The binder covers a largely helical patch near the N-terminus of a PRTase-CE domain-containing protein from Bacillales. The patch has a hydrophobic centre, with exposed backbone on one side and an acidic loop on the other.

Target sequence: MMMGDLMKYKKKQESISASTFAKLTAIFLSKSWEIDDGDNDFSLFNRFCTALSMLSEEEQILVLELTENFTKVEANDYLVYLSQALKRFIETNRTKLVSIKNIFIAPLLAPKDFGKSKSSTAVQYFIRSIVHTYPDIAGKNISFTEGLEVSDSLINREDSILLLVDDFVGSGGTALEAIEYLEQKKNIKKSKISLITIATLEKGERVLNENNISIFYAMKFKRGITDYYDSTVLPEKISIMESIEKKVKAHKNEEFGYDSSEALITLIRTPNNTFPVFWKQKKGRVAPFPR

The starting design is a 90-residue minibinder that meets this surface with its first two helices: SSDDEPNPNETPEERAARVNRNYRKFAYRISEAVKELLAEAGGRQTKREVILRVLRDFLADIAKNGDPERDYDVLFHEFLKLVLEAIRAL

Structure prediction before any mutation:
């Protein structure tokens, strides 16, 4: 053993196989994800290579399969997707909107986040730029609230509605906290509330619907492993992911994504609902989509 | 781009890093070549489909039969040859 520097043996650097390399390249090209030159170790392609090099071959295969189903939402995609979500809200509510004169638009914020600038605050700002292009709503009184500072005397009117906006709804927990606050502390009728997001997990939609809250989105996601693989291989895929998550040192509440959400998405900030292999960084390496 | 040459005294860690850099350089060259080929093809859908089919088949062959110590400069030129042959067959 050398002169007392055991730390040099802690990082096993392995080459990725030609198979993994070719599959990763094909995925990037099929998704039009940019492949930078080989000199930038922090490019997305090279972060993927580094992350994969720490995994066994069977673990690499699983991550590649999940990456084939992975959605990357960039900042410059937000207006297009918010427009799609808003259009779906309008199409579903076209008859109701005839009688609506006032639309209040608020950021989706849980009480612990009041006063903070969050993704929902930015989304609220982006929606300002698109609401006037839709005839069904452009002629109405549109108000953008400061956080959830709203008035029941204005919102609960027969001709008023409240839209809560954000980029992502995962488990639905943050959404329910915001709605509970509005209902219990601000006396807002739940029937006035609809949610607008870019992306929503199927679980989050189900939770909201069970609470009589409608959500409208551009994209919906199922669990990336549990809802994808058939029963004959599912236990094997789960076991492989458990092995991966030990290597990235996922905490118990992060395993399979927060709330076991099994999400395969990144946005401006990667949701903690996404499998931690994609965002959790250990000392000395970077993840593909760090949060 | 050309592959980095092995150092006779490299450690296993240095070898892994070299092999990974050669993969990354190759992937970049493929990506740039495909962009150029598709730009040249323009709106010619049959030509674009041939380019993408050759690319898909080429990467699938590497995935199935690949060797991490392969000379990726040679492989890149083989890719270009296959694309050009497929385009000429149109």
């Amino acid at each position: 053993m050398m002169m007392g520097d055991l730390m040099k043996y802690k990082k096993k650097q392995e080459s990725i196989s030609a198979s993994t390399f070719a599959k990763l390249t094909a995925i990037f090209l099929s998704k039009s994800w940019e492949i930078d030159d080989g000199d930038n170790d922090f490019s997305l392609f090279n972060r993927f290579c580094t992350a994969l090099s720490m995994l066994s071959e069977e673990e690499q295969i699983l991550v590649l399969e999940l990456t084939e189903n992975f959605t990357k939402v960039e900042a410059n995609d937000y207006l297009v997707y918010l427009s799609q979500a808003l259009k779906r809200f309008i199409e579903t509510n076209r008859t109701k909107l005839v009688s609506i004169k006032n639309i209040f638009i608020a950021p989706l914020l849980a009480p612990k986040d009041f006063g903070k600038s969050k993704s929902s605050t930015a989304v609220q700002y982006f929606i300002r730029s698109i609401v006037h292009t839709y005839p069904d709503i452009a002629g109405k009184n549109i108000s953008f609230t400061e956080g959830l500072e709203v008035s029941d005397s204005l919102i609960n009117r027969e001709d008023s509605i409240l839209l809560l906006v954000d980029d992502f709804v995962g488990s639905g927990g943050t959404a329910l906290e915001a709605i509970e606050y509005l209902e219990q502390k601000k006396n807002i009728k739940k029937s006035k509330i609809s949610l607008i997001t870019i992306a929503t997990l199927e679980k989050g939609e189900r939770v909201l619907n069970e609470n009589n809250i409608s959500i409208f989105y551009a994209m919906k996601f199922k669990r990336g492993i549990t809802d994808y693989y058939d029963s004959t291989v599912l236990p094997e895929k789960i076991s492989i992911m458990e092995s991966i998550e030990k290597k990235v040192k996922a905490h118990k509440n992060e395993e399979f994504g927060y709330d076991s959400s099994e999400a395969l998405i990144t946005l401006i900030r990667t949701p903690n609902n996404t499998f931690p292999v994609f965002w959790k960084q250990k000392k000395g390496r970077v993840a593909p989509f760090p949060r | 781009s050309s592959d980095d040459e092995p150092n006779p005294n490299e450690t296993p860690e240095e070898r892994a890093a070299r092999v990974n850099r050669n993969y990354r350089k190759f992937a970049y060259r493929i990506s740039e070549a495909v962009k150029e080929l598709l730009a040249e093809a323009g709106g010619r859908q049959t030509k674009r489909e041939v380019i993408l089919r050759v690319l898909r088949d080429f990467l699938a062959d590497i995935a199935k039969n690949g060797d991490p110590e392969r000379d990726y400069d040679v492989l890149f030129h083989e890719f270009l040859k296959l694309v050009l042959e497929a385009i000429r067959a149109l």

All structures and binding outcomes here come from computed predictions, not measurements. Each step makes one or more swaps in the running best, the top binder so far.

## Step 1: P68->W

Binder P68, in a loop, only grazes target A18. There is reason to expect that P68->W weakens binding. Tryptophan settles against A18, but the pose shifts, and binder A16 and V19 lose their hold on the target's E14–S15 stretch. Accommodating the ring may cost more than it gains.

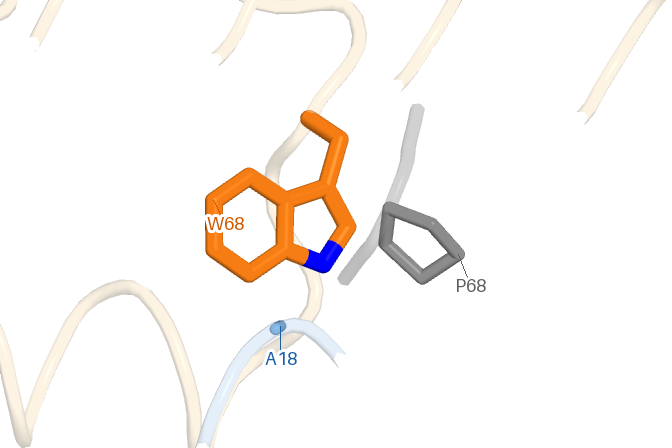
P68->W beside target A18, with the old binder laid onto the new pose, the old side chain gray, the new one orange and the target residue blue. Here and below, any dashes link polar atoms that lie close in one sampled model; the text goes by what most predictions agree on, which may be fewer bonds.

## Step 2: Y23->A

Binder Y23, on helix 1, hydrogen-bonds to the backbone of target I16 and A18 and lies against these residues, S17 and F21. The prediction flags Y23->A as probably looser than the running best. Alanine keeps only the F21 contact, presumably being too short to reach the rest.

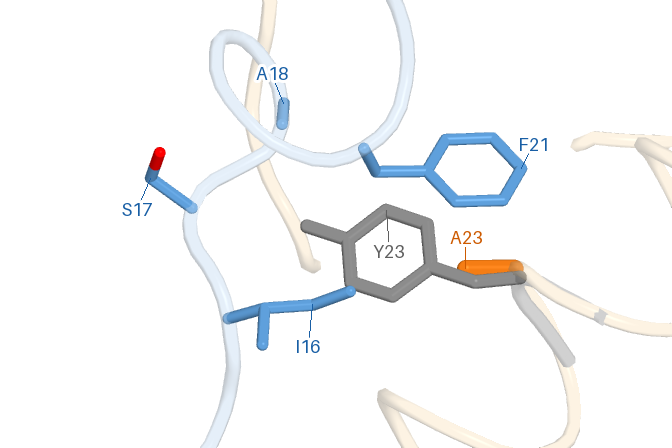
Y23->A with target I16, S17, A18 and F21.

## Step 3: F26->I, Y28->H, D67->L, P68->R

On binder helix 1, F26 touches target F21, and Y28 touches target I35, D36 and D37. The binder's loop residues D67 and P68 skim target A18. With these swaps, the binder is predicted to engage less tightly than the running best.

Histidine hydrogen-bonds to the backbone of target I35 and D36, and isoleucine and leucine meet F21, while arginine finds no steady partner. Binder A63 loses target S19 and K23, which may outweigh the gains, though no single swap can be blamed.

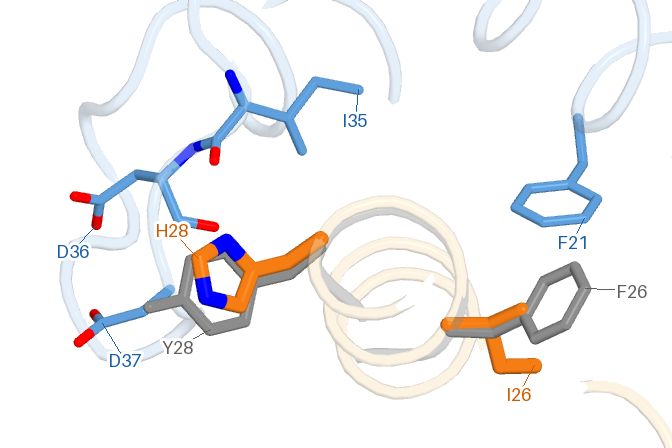
Y28->H and F26->I with target F21, I35, D36 and D37.

## Step 4: A16->E, Y23->Q, A27->S, R56->E

On binder helix 1, A16 touches target E14 and S15, Y23 holds the exposed backbone, and A27 nestles among target F21, I35 and F45. Binder R56, on helix 2, has no steady partner. These swaps are expected to make binding far weaker. No reliable pose emerges, so the cause is unclear, although polar serine may suit its hydrophobic surroundings poorly.

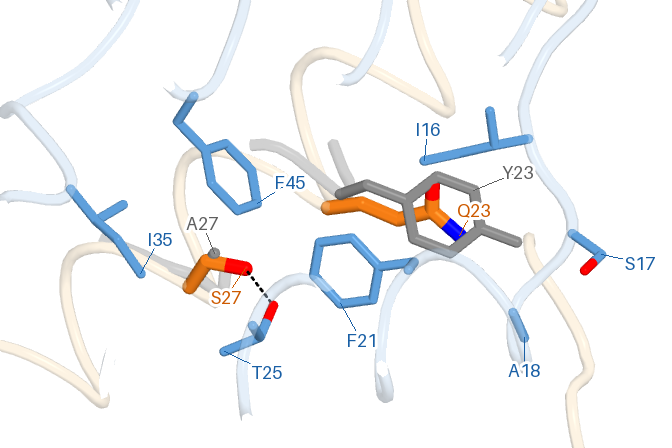
Y23->Q and A27->S with target I16, A18, F21, I35 and F45.

## Step 5: A63->L

Binder A63, on helix 2, rests against target K23, and its backbone hydrogen-bonds to target S19. Modelling flags A63->L as probably far looser than the running best. The binder cannot be placed with confidence; perhaps its backbone approaches too closely here to leave room for leucine.

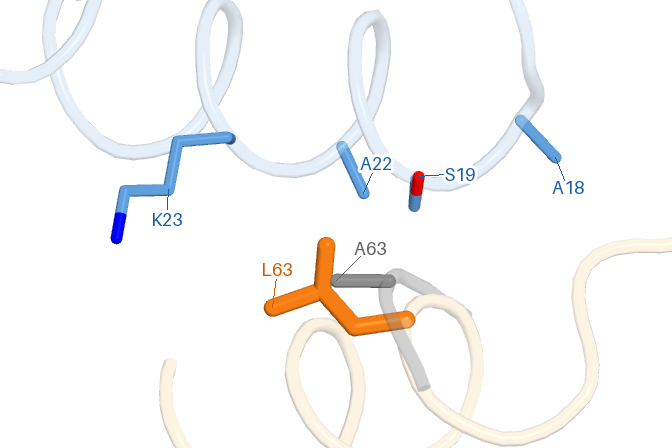
A63->L with target A18, S19, A22 and K23.

## Step 6: R24->K

Binder R24, on helix 1, forms a salt bridge with target D41 and touches target F45 and N46. The binder bearing R24->K is predicted to engage about as tightly as the running best, and the swap is not kept. Lysine hydrogen-bonds to N46 and touches target C49, plausibly offsetting the lost bridge.

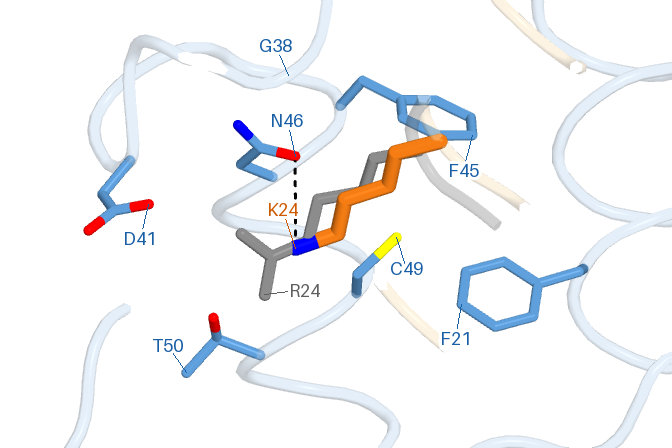
R24->K with target D41, F45, N46 and C49.

## Step 7: Y23->L

This swap removes the binder tyrosine that spans target F21 and the I16–A18 backbone. There is reason to expect much weaker binding. Leucine touches A18 and F21, but its nonpolar side chain probably suits exposed backbone poorly. The contacts do not explain why it fares worse than alanine.

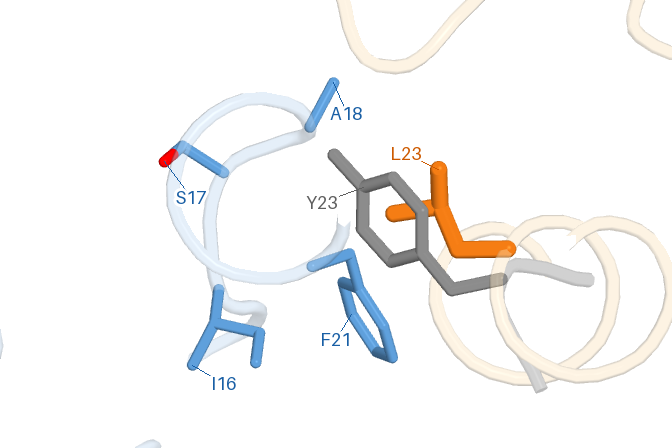
Y23->L with target I16, S17, A18 and F21.

## Step 8: L59->F

Binder L59, on helix 2, lies against target T25 and A26. The prediction flags L59->F as probably looser than the running best. Phenylalanine keeps T25 but trades A26 for target A22, suggesting that a rigid ring fits this helix face less well.

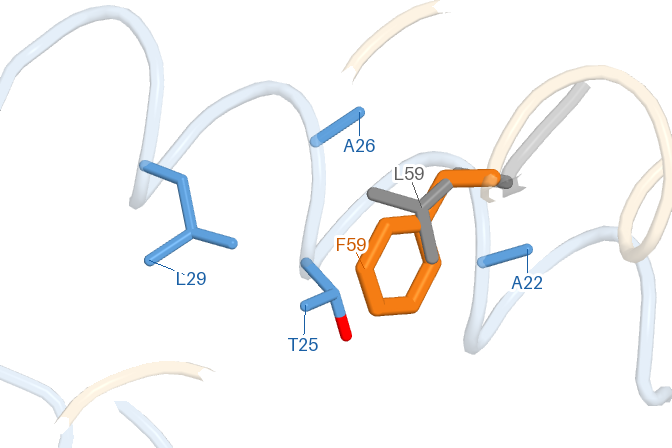
L59->F with target A22, T25, A26 and L29.

## Step 9: L59->Y

The same binder leucine, over target T25 and A26, now becomes tyrosine. This binder is modelled as engaging far less tightly than the running best. It has no dependable pose, but burying a hydroxyl could compound the ring's poor fit.

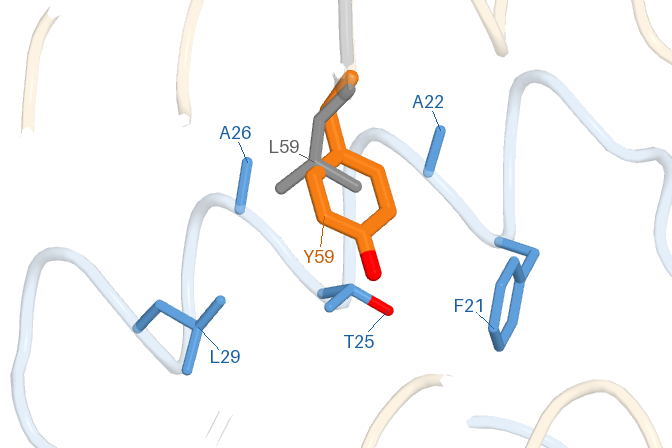
L59->Y with target F21, A22, T25, A26 and L29.

## Step 10: V19->A, S31->R, I62->F, D67->Q

Binder V19 and S31, on helix 1, touch target S15 and I35 respectively. Binder I62, on helix 2, meets target A22, and the loop's D67 brushes target A18. Together the swaps are expected to weaken binding greatly. The pose is uncertain; crowding by arginine or phenylalanine is plausible, but neither is tested alone.

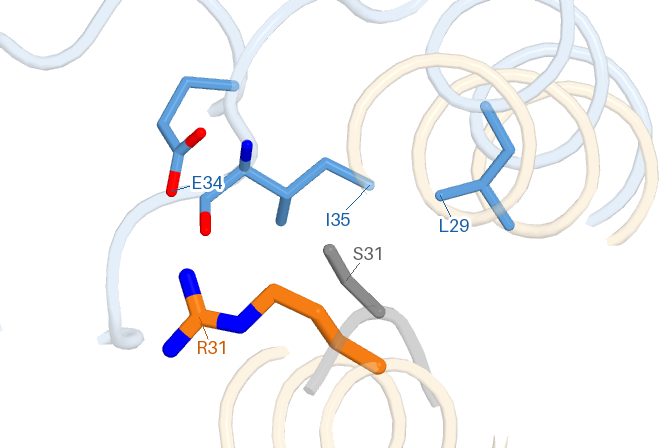
S31->R with target L29, E34 and I35, the variant laid onto the earlier design's pose.

## Step 11: Y23->R

Binder Y23, against target F21 and bonded to the I16 and A18 backbone, becomes arginine. Modelling flags Y23->R as probably tighter than the running best, and the swap is carried forward.

Arginine keeps the hydrogen bond to I16 and touches A18 and F21. A flexible stem with a polar tip may suit this boundary between hydrophobic surface and backbone. Still, it gains no new partner, so contacts alone do not explain the improvement.

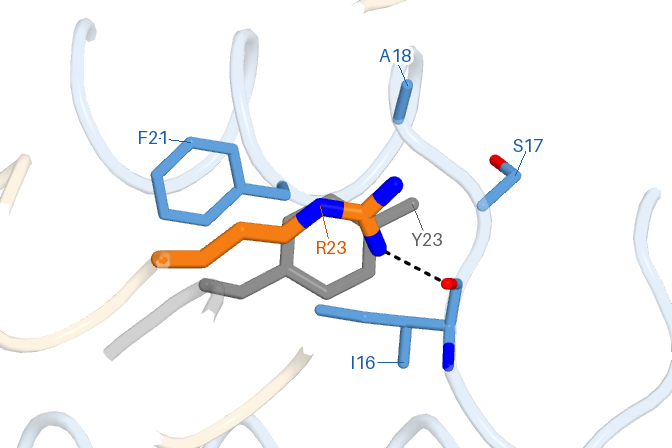
Y23->R with target I16, S17, A18 and F21.

## Step 12: R23->Q, R44->D, L55->A, R56->L

Binder R23 contacts target I16, A18 and F21, while binder L55, on helix 2, touches target L29. Neither its neighbour R56 nor the binder's loop residue R44 has a steady partner. The binder bearing these swaps is predicted to engage more tightly and becomes the running best.

The new L56 rests on target A26, and binder A27 gains target T25. Glutamine keeps only F21, alanine scarcely reaches L29, and aspartate makes no lasting contact. Added hydrophobic packing may outweigh the lost hydrogen bond, but credit belongs to the group.

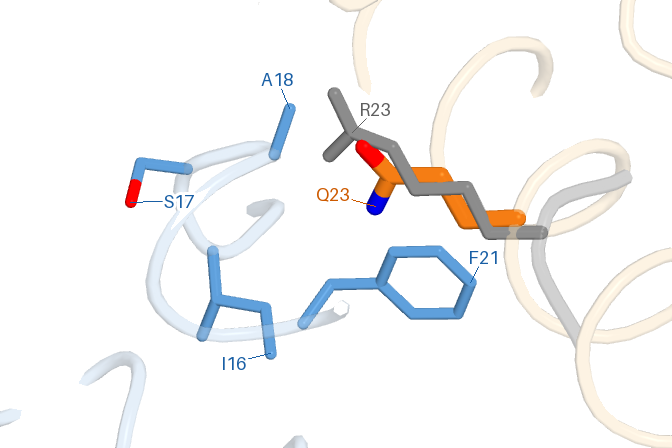
R23->Q with target I16, S17, A18 and F21.

## Step 13: A16->D, R24->Q, K35->T, P68->E

Binder R24 and K35, on helix 1, form salt bridges with target D41 and E34 respectively. Binder A16 touches target E14 and S15, and binder P68 grazes target A18. There is reason to expect far weaker binding from these swaps. No trustworthy pose results. Removing positive charges and adding negative ones probably works against this acidic surface, though the effects cannot be separated.

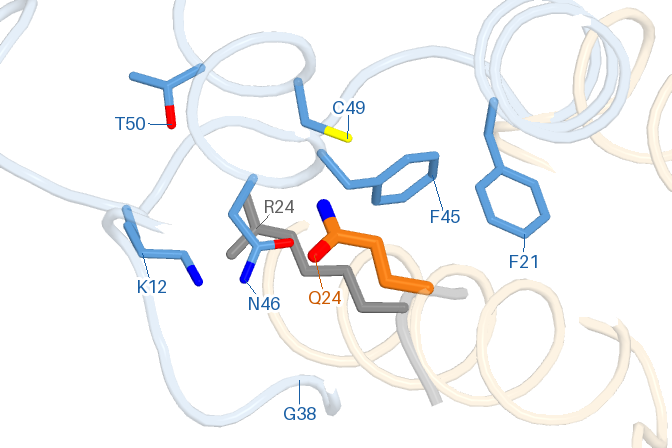
R24->Q with target F45, N46 and C49, the variant laid onto the earlier design's pose.

## Step 14: Q23->R, I30->L, A63->D, I87->L

On binder helix 1, Q23 touches target F21 and I30 brushes target L29. Binder A63 meets target S19 and K23, while I87, on helix 3, has no steady target contact. The prediction flags this set as probably looser than the running best.

Arginine regains the target I16 backbone, L30 meets target L29, and aspartate hydrogen-bonds to S19, but binder A27 loses target T25. These contacts do not clearly explain the decline; fitting a charge into position 63 may be costly.

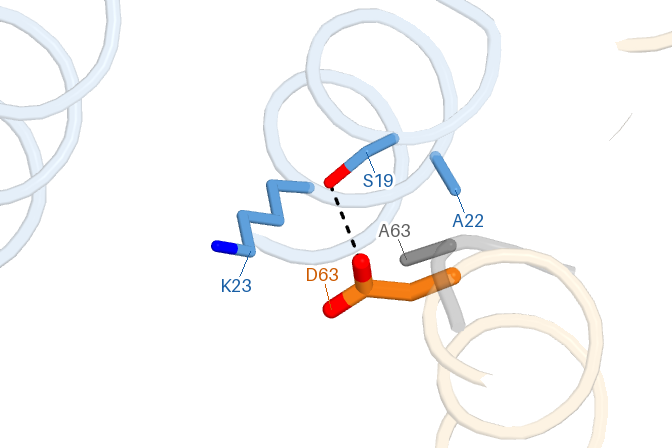
A63->D with target S19, A22 and K23.

## Step 15: F26->L, L59->M, I62->Y, A63->F

Binder F26 touches target F21, while binder L59, I62 and A63 line the target helix from S19 to A26. With these swaps, the binder is computed to engage far less tightly than the running best. Its placement is unreliable. Overcrowding along helix 2 would agree with earlier steps, but no swap is isolated.

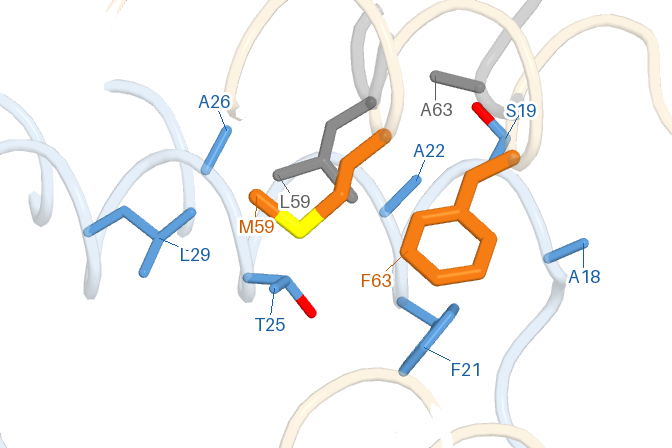
A63->F and L59->M with target S19, A22, T25 and A26, the variant laid onto the earlier design's pose.

## Step 16: R53->Q

Binder R53, on helix 2, makes no lasting contact with the target. R53->Q is expected to leave binding about the same, and it is not kept. Glutamine also finds no partner, which likely explains the indifference.

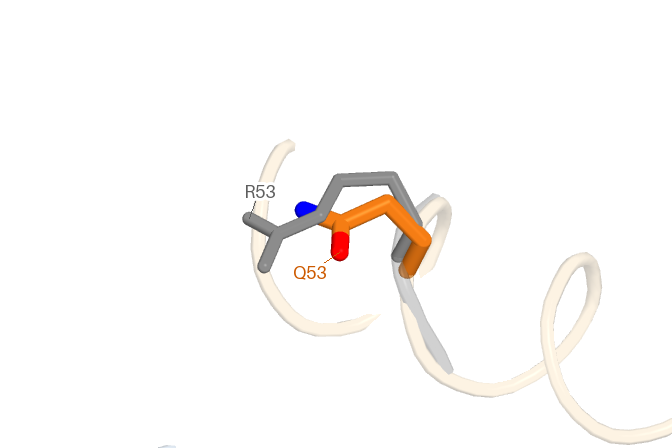
R53->Q, with no target residue close enough to draw.

## The resulting design

The overall best comes from step 12: SSDDEPNPNETPEERAARVNRNQRKFAYRISEAVKELLAEAGGDQTKREVILRVALDFLADIAKNGDPERDYDVLFHEFLKLVLEAIRAL

It differs from the start by Y23->Q, R44->D, L55->A and R56->L. It is predicted to bind far better, with a confidently modelled interface.

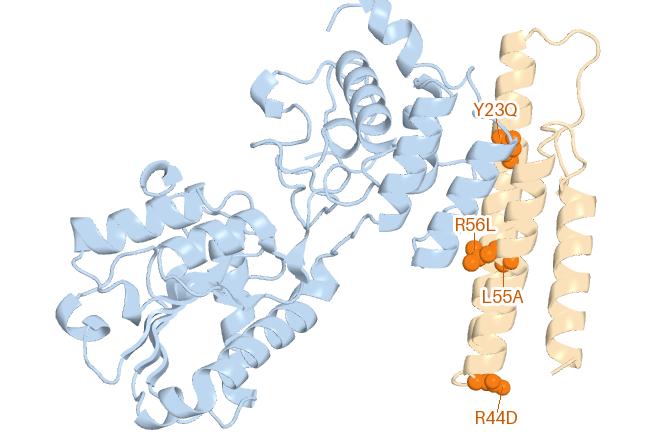
The final complex, with the target pale blue, the binder pale orange and side chains that differ from the start as orange spheres.

## What this target wants

On binder helix 1, the predictions favor a design with F26 against target F21 and a small A27 tucked into the hydrophobic centre. Position 23 appears to prefer a long side chain with a polar end: arginine beats tyrosine, and glutamine serves in the best combination. Binder R24 and K35 complement target D41 and E34, with lysine also tolerated at 24.

On helix 2, the predictions favor aliphatic residues along the target helix: binder L52, L56, L59 and I62, followed by a small A63. Single swaps support the choices at 59 and 63, while the others rest on contacts or grouped swaps. The changes to avoid, on these predictions, are alanine or leucine at 23, aromatic rings at 59, bulk at 63, tryptophan at 68 and, more tentatively, stripping the positive charges that face the acidic loop.